Design review: a two-helix minibinder against a TetR/AcrR family regulator

The target is a TetR/AcrR family transcriptional regulator from Dielma fastidiosa.

Target sequence: MKTKKEILKTARKLFNEYGYANTSMRDISNALNMTVGNLTYHFKKKHDIFFALMNEIELAEPQALAVSLLDFHKLIAELLEGMVKNRFFFSDFKLFATIEGSVSPLVKNEKFLRLAVKQLSNLQTEGFFNDFNESRMISTMRICLLAHLAWISDNPDSNDQKNFLFDHWQLLMPYFTEKGWQCYQQEIEPLLR

Starting binder sequence, the first baseline: MKPKSSFFFQFIVLFRFRFLIEALEDVIDGGGDDDDDDDKEFLERLKKRAKKLEKLLEKEANA

Co-folded model of the target and the binder:
């Protein structure tokens, strides 16, 4: 149990740094100062480690609607944090150099965009936005999603993450009510410094 | 207890699984290598995981 957790932590670090394809079972065992045999006792194949890492991503409870700008900020920040933590999974396009990573099916997925629109629409109902129709919400969220995917591919650090969250909010600022602007300045802006 | 991931994150995870499935299918179909049994097992597990996640997310999207 404890040894499996140490293996997963090390493997994730190596996968994130060097890529899944470029990390061997021997690389992992060497970094842990253990034999390959000891490693394979816990995980027979490299892809067993891959799925164990994916299993650590626990499935969310049904998503409650955001009722504050802070609720929405937390949703976006959690998304970015999860992508950074598992960079090897989200940004390793070099593994398949002949296959271009396509963002088109994701940015065209209406179910995903409509879930995001529900969040923005509820924030408008709560008085944080005005004059933010559904078409504008969809377009804004599509652009944000595309930017997320491009951003994670550039190996961002923690300062880049705060800057990206700031840019996210700047896209929403034109629609702030006075209540929205006041809440942003009081609750969101300090988290981005 | 680990923080639970959002459904937004899980949708992105699903599409990354679909991307990896397509990419691995191309590698397997493009090779004539007898040593790709691990890749075939990996592919089958990716497909199973993606189907399970897709069903769960569609249930939530329809709520």
């Amino acid at each position: 149990m404890k040894t499996k957790k140490e293996i997963l932590k090390t493997a994730r670090k190596l996968f994130n740094e060097y890529g899944y394809a470029n990390t061997s079972m021997r690389d992992i065992s060497n970094a842990l100062n253990m034999t390959v045999g000891n490693l394979t006792y816990h995980f027979k194949k490299k892809h067993d480690i891959f799925f164990a890492l994916m299993n650590e991503i626990e499935l969310a409870e049904p998503q409650a609607l955001a009722v504050s700008l802070l609720d929405f900020h937390k949703l976006i920040a959690e998304l970015l944090e999860g992508m950074v933590k598992n960079r090897f999974f989200f940004s390793d396009f070099k593994l398949f150099a002949t296959i271009e990573g396509s963002v088109s099916p994701l940015v065209k997925n209406e179910k995903f965009l409509r879930l995001a629109v529900k969040q923005l629409s509820n924030l408008q109902t709560e008085g944080f936005f005005n004059d933010f129709n559904e078409s504008r919400m969809i377009s804004t969220m599509r652009i944000c999603l595309l930017a997320h995917l491009a951003w994670i591919s550039d190996n961002p650090d923690s300062n880049d993450q705060k800057n990206f969250l700031f840019d996210h909010w700047q896209l929403l600022m034109p629609y702030f009510t006075e209540k929205g602007w006041q809440c942003y300045q009081q609750e969101i802006e300090p988290l981005l410094r | 207890m680990k923080p639970k991931s959002s459904f937004f994150f899980q949708f992105i995870v699903l599409f990354r699984f679909r991307f990896l499935i397509e990419a691995l299918e191309d590698v397997i179909d493009g090779g004539g290598d007898d040593d790709d049994d691990d890749d075939k097992e990996f592919l089958e597990r990716l497909k199973k995981r993606a189907k399970k996640l897709e069903k769960l997310l569609e249930k939530e999207a329809n709520a």

All structures and outcomes below are computed predictions, not measurements.

1. The first mutant carries S to N at position 6, in the binder's loop before helix 1. The substitution is computed to be favorable, and N6 joins the baseline. In the starting design, S6 sits near target residues A60, Q63, L75 and E78 but makes little contact with them. N6 instead has its side chain hydrogen-bonded to the backbone of target L75. Elsewhere, binder L20 loses its contact with target F89. The likely benefit is that a polar amide finds a polar partner where the serine had none.

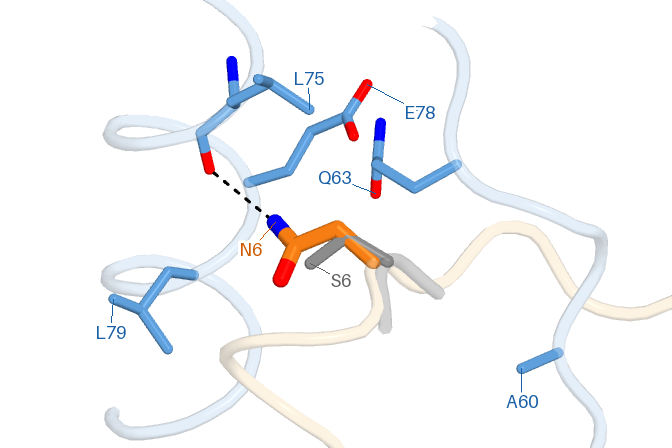
The S to N substitution at binder position 6, old side chain gray and new one orange, with target residues A60, Q63, L75, E78 and L79 in blue. In every panel, a dashed line is a polar contact in that particular model; the discussion ignores those that don't recur across predictions.

2. Next comes F to M at position 15, on binder helix 1. The mutant is computed to be neutral, so the baseline keeps F15. The phenylalanine packs against target P105, L106 and N109; the methionine holds on to L106 and reaches L149 instead. Binder N6 also gains a contact with target L75. Both side chains are large and hydrophobic, which may be why one set of contacts substitutes for the other at little predicted cost.

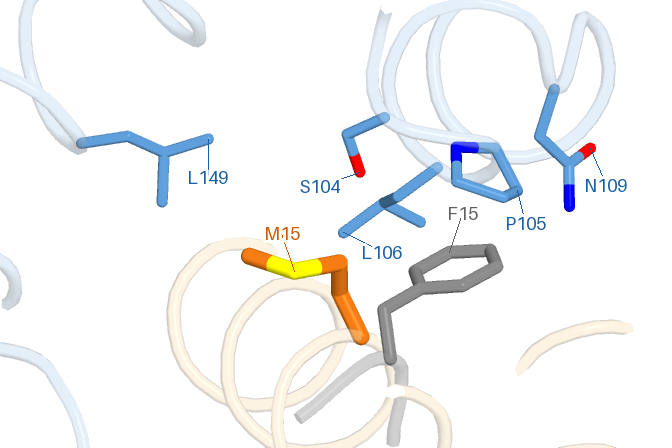
The F to M substitution at binder position 15, with target residues S104, P105, L106, N109 and L149.

3. This mutant combines F to D at position 19, on helix 1, with L to I at position 56, on helix 2. Together they are computed to be neutral, and neither is carried forward. F19 packs on target L95, while D19 touches I99 instead. L56 only grazes target A60, and I56 has no steady partner. Since neither original residue has much contact to lose, a small effect is plausible, though the pair cannot show whether one change offsets the other.

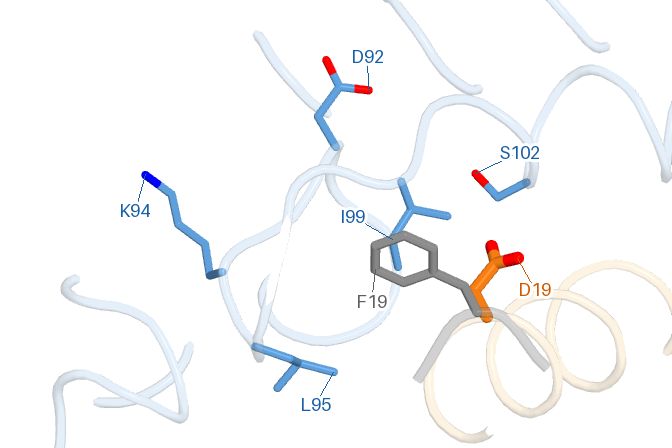
The F to D substitution at binder position 19, with target residues D92, K94, L95, I99 and S102.

4. Here a single substitution, Q to Y, is made at position 10 on helix 1. It is computed to be strongly unfavorable, and Q10 stays. The glutamine side chain hydrogen-bonds to the backbone of target I57; the tyrosine loses that bond and packs on E58. Binder F8 also loses contact with target L115. Two gains do not rescue the mutant: L20 packs on target F89, and the backbone of binder E60 hydrogen-bonds to target K118. The bulky aromatic ring probably fits this polar contact less well than the glutamine.

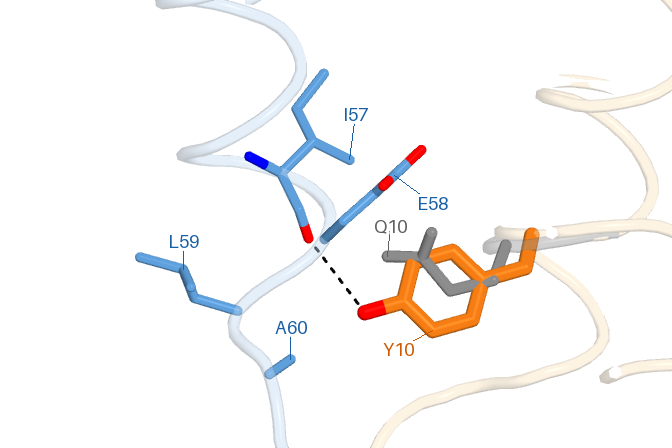
The Q to Y substitution at binder position 10, with target residues I57, E58, L59 and A60.

5. Two helix 1 phenylalanines change together: F to L at position 9 and F to I at position 19. The mutant is computed to be favorable, and both substitutions enter the baseline. L9 keeps target I57, L79, G82 and F90 and gives up only M83. I19 loses the contact F19 had with L95 and gains no steady one. A smaller hydrophobic side chain seems sufficient at position 9, but the contacts do not explain the improvement, nor can it be assigned to either change.

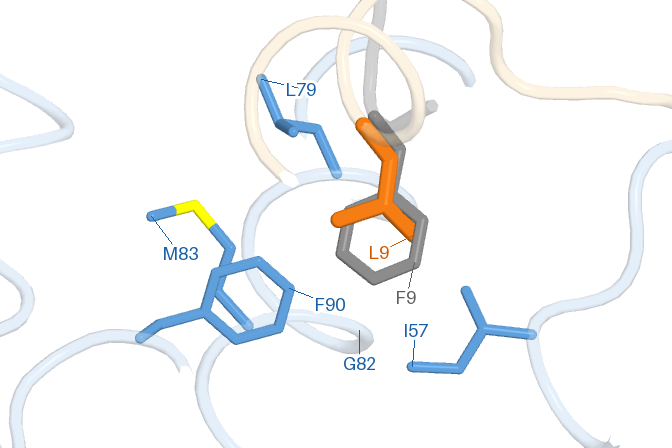
The F to L substitution at binder position 9, with target residues I57, L79, G82, M83 and F90.

6. Four helix 1 substitutions are combined: Q to Y at position 10, R to S at 16, L to K at 20 and A to K at 23. The mutant is computed to be unfavorable, and the baseline is unchanged. This time Y10 does hydrogen-bond to the target backbone, at I57, E58 and L59. S16 keeps the side-chain bond to the backbone of F89 that R16 made, but trades packing on F89 for F93. K20 and K23 each form a salt bridge with target D92, yet K20 gives up L95 and F96. Placing a charge where leucine met hydrophobic residues may contribute; the individual effects remain mixed together.

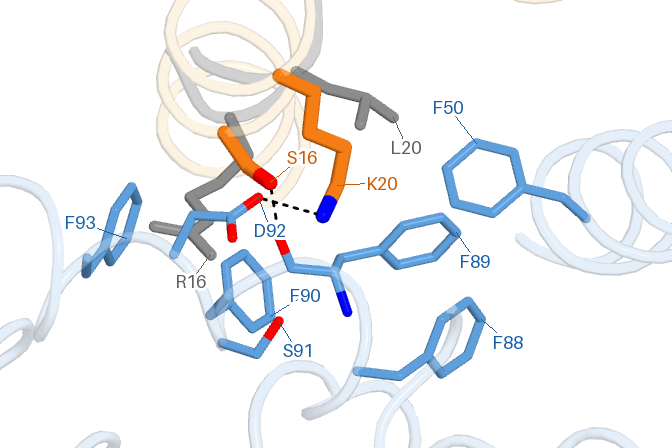
The R to S and L to K substitutions at binder positions 16 and 20, with target residues F50, F88, F89, F90, S91, D92 and F93.

7. The next mutant has R to T at position 16, on helix 1, and R to A at position 49, on helix 2. It is computed to be strongly unfavorable, and both arginines stay. In the baseline, R16 hydrogen-bonds to the backbone of target F89 and packs on F89 and F90, while R49 packs on F51 and hydrogen-bonds to N55. The mutant has no reliable predicted placement, so its new contacts cannot be read. Both replacements are shorter and uncharged, which may weaken these two anchors.

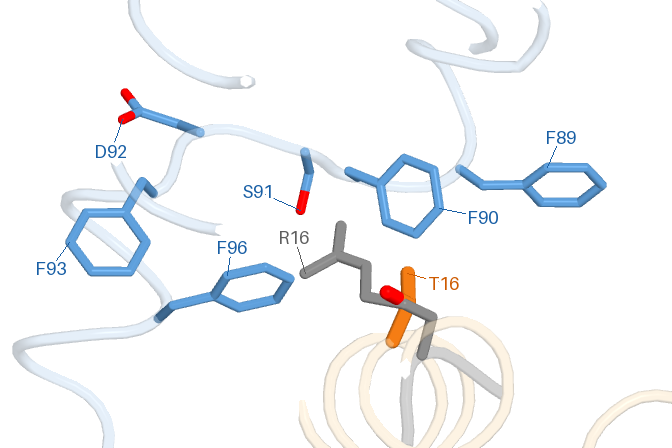
The R to T substitution at binder position 16, with target residues F89, F90, S91, D92, F93 and F96.

8. V to E at position 13 and A to F at position 23 are both on helix 1. The pair is computed to be strongly unfavorable and is not kept. V13 packs on target F89 and F90; A23 lies lightly against F96 and I99. Again the binder cannot be placed with confidence. A negative charge facing two phenylalanines is a plausible problem, although the effect of F23 is not separated from it.

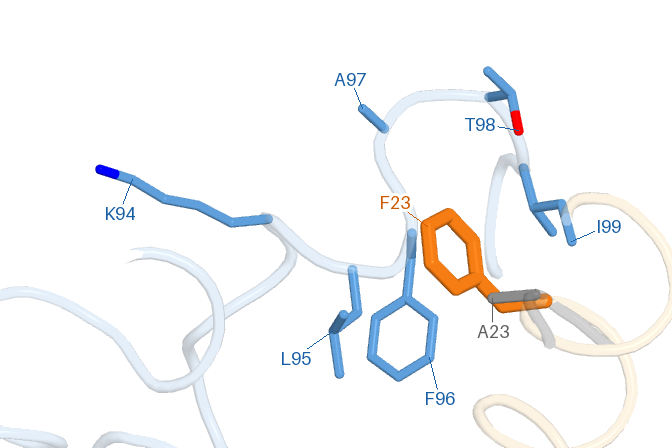
The A to F substitution at binder position 23, laid onto the earlier design's pose, with target residues K94, L95, F96, A97, T98 and I99.

9. A lone substitution, F to Q, is tested at position 11 on helix 1. It is computed to be unfavorable, and F11 remains. The phenylalanine packs on target N109, K111, F112 and L115; the glutamine retains only F112 and L115. Nearby, binder E58 and A61 both lose contact with K111, while S5 gains hydrogen bonds to E58 of the target. The polar side chain likely suits this largely hydrophobic patch less well than an aromatic ring.

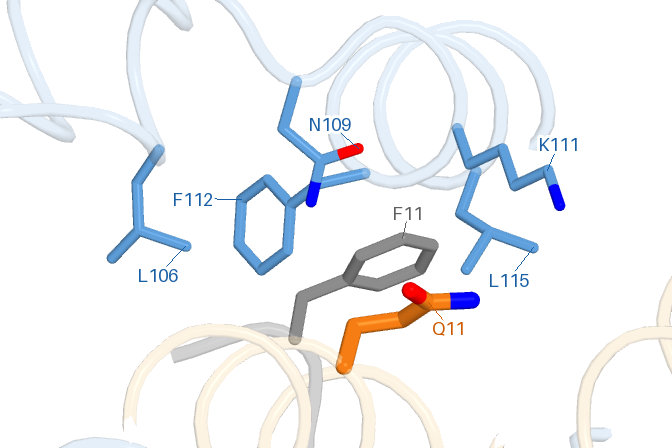
The F to Q substitution at binder position 11, with target residues L106, N109, K111, F112 and L115.

10. This mutant pairs I to F at position 12, on helix 1, with R to S at position 49, on helix 2. It is computed to be strongly unfavorable, so the baseline holds. F12 still packs on target M83 and F90 but exchanges L145 for L149. S49 has no steady contact, losing both F51 and the hydrogen bond to N55. The whole binder shifts, and N6 moves its side-chain bond from the backbone of L75 to that of L59. The larger ring at position 12 may force some of this movement, but the loss of R49 is an equally possible cause.

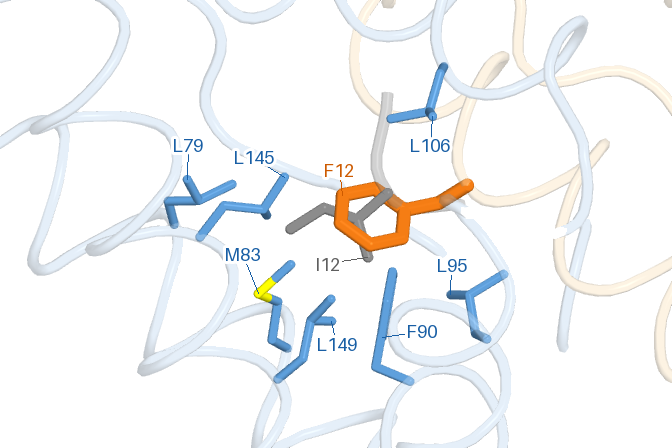
The I to F substitution at binder position 12, with target residues L79, M83, F90, L95, L106, L145 and L149.

11. Four changes arrive together: A to R at position 23 on helix 1, and L to E at 56, E to Y at 58 and E to R at 60 on helix 2. The mutant is computed to be favorable, and all four join the baseline. R23 packs on target F96 and forms a salt bridge with E100. E56 keeps the contact with L59. Y58 exchanges a salt bridge with K111 for packing on it, plus a hydrogen bond to N109. R60 pairs with E61 while still touching P62. New opposite-charge pairs at 23 and 60 may help, though no single change can be credited.

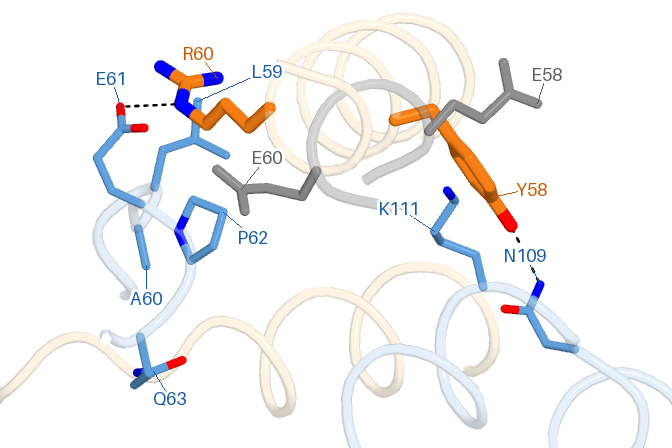
The E to Y and E to R substitutions at binder positions 58 and 60, with target residues L59, A60, E61, P62, Q63, N109 and K111.

12. The substitutions here are K to E at position 4, N to H at 6, R to F at 16 and Y to A at 58. Their combination is computed to be strongly unfavorable, and none is kept. In the current baseline, N6 bonds to the backbone of target L75, R16 has added a salt bridge with D92, and Y58 engages N109 and K111; K4 has little contact. No dependable placement is predicted for the mutant. F16 cannot supply the positive charge that pairs with D92, one possible contributor among four.

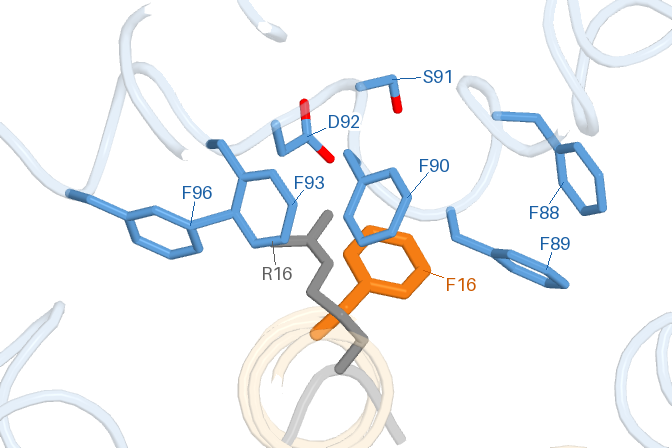
The R to F substitution at binder position 16, with target residues F88, F89, F90, S91, D92, F93 and F96.

13. Two helix 1 positions change: F to P at 7 and R to N at 16. The mutant is computed to be strongly unfavorable, and the baseline stands. F7 packs on target E61, P62 and L115, and its backbone hydrogen-bonds to Q63; P7 has only slight contacts and lacks that bond. N16 preserves the side-chain bond to the backbone of F89 but not the salt bridge with D92. Losing the aromatic ring at 7 and the charge at 16 could each matter.

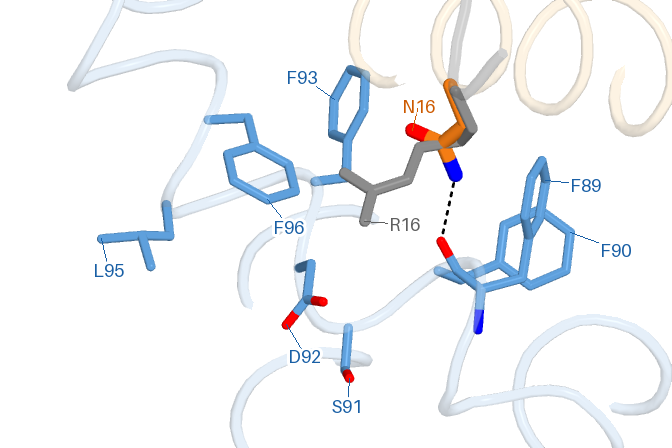
The R to N substitution at binder position 16, with target residues F89, F90, S91, D92, F93, L95 and F96.

14. Helix 1 now takes F to Y at positions 7 and 8, R to E at 16 and I to V at 19. This mutant is computed to be strongly unfavorable, and nothing is carried forward. F8 packs among target L75, L79, F112, L115 and A116, while I19 touches F96. The mutant's placement is too uncertain to show what replaces these contacts. E16 would bring a negative charge toward the negative D92, a likely but unisolated penalty.

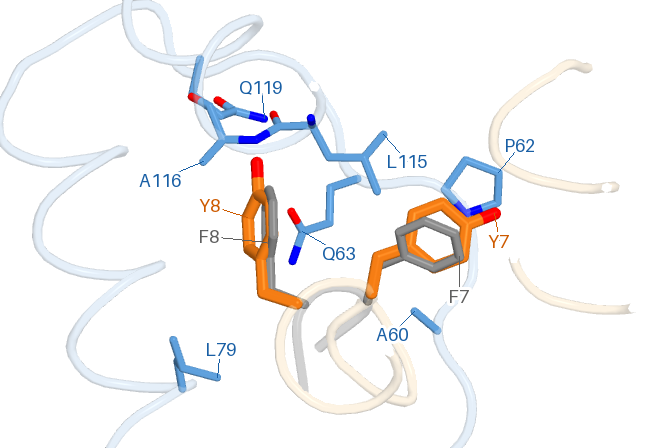
The F to Y substitutions at binder positions 7 and 8, with target residues A60, P62, Q63, L79, L115, A116 and Q119.

15. S to I at position 5, in the loop, is joined by F to P at 7, Q to Y at 10 and R to S at 16 on helix 1. The set is computed to be strongly unfavorable, and the baseline is retained. S5 packs on target A60 and its backbone bonds to Q63; Q10 bonds through its side chain to the backbone of E58. No trustworthy new contacts are available. Y10 may again suit its polar setting poorly, but three other changes accompany it.

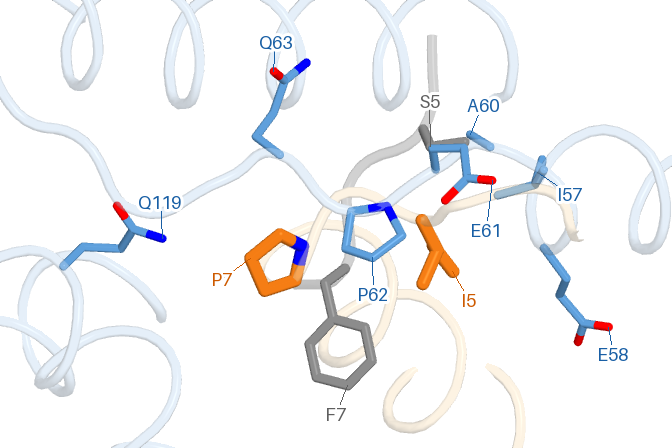
The S to I and F to P substitutions at binder positions 5 and 7, with target residues I57, E58, A60, E61, P62, Q63 and Q119.

16. The substitutions are F to A at position 8, F to Y at 11 and R to A at 16 on helix 1, with D to N at 38 on helix 2. They are computed to be strongly unfavorable together, and none is adopted. D38 packs on target K45 and hydrogen-bonds to H47; F11 packs on K111, F112 and L115. The mutant again lacks a reliable placement. Alanine at 8 is probably too small to fill the hydrophobic site occupied by F8, though its share of the loss is unknown.

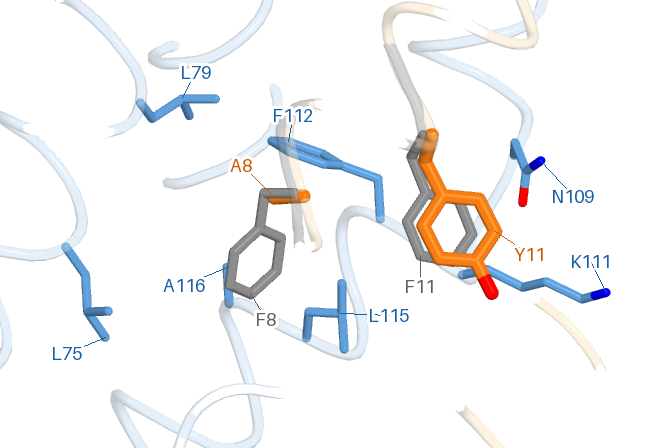
The F to A and F to Y substitutions at binder positions 8 and 11, with target residues L75, L79, N109, K111, F112, L115 and A116.

The overall best is therefore the mutant from paragraph 11, computed to be strongly favorable relative to the starting design. It combines N6, L9, I19, R23, E56, Y58 and R60.

Final binder sequence: MKPKSNFFLQFIVLFRFRILIERLEDVIDGGGDDDDDDDKEFLERLKKRAKKLEKELYKRANA

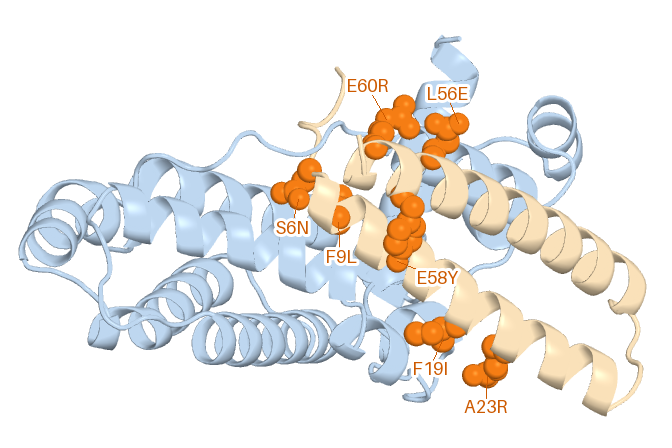
The whole final complex, target pale blue and binder pale orange, with the side chains that differ from the start shown as orange spheres.

What this target wants from a binder, as far as the predictions favor it, is a hydrophobic helix 1 framed by well-matched polar and charged contacts. The clearest evidence comes from single substitutions: asparagine at 6 to reach the backbone of L75, glutamine rather than tyrosine at 10, and phenylalanine rather than glutamine at 11. Position 15 accepts either phenylalanine or methionine.

Other preferences are less certain because changes came together. Keep phenylalanine at 7 and 8, a medium-sized hydrophobic residue at 9 and 12, and valine at 13 facing F89 and F90. Keep arginine at 16: every mutant without it fares worse, even where the bond to the F89 backbone survives, but it was never changed alone. On helix 2, R49 deserves the same caution. Arginine at 23 and 60, facing E100 and E61, and tyrosine at 58, near N109 and K111, belong to a favorable set and are best kept together.

Avoid a negative charge against F89 and F90 or near D92, and avoid proline at 7. Do not count on a new salt bridge alone to repay lost hydrophobic contact, as lysine at 20 illustrates within its mixed set.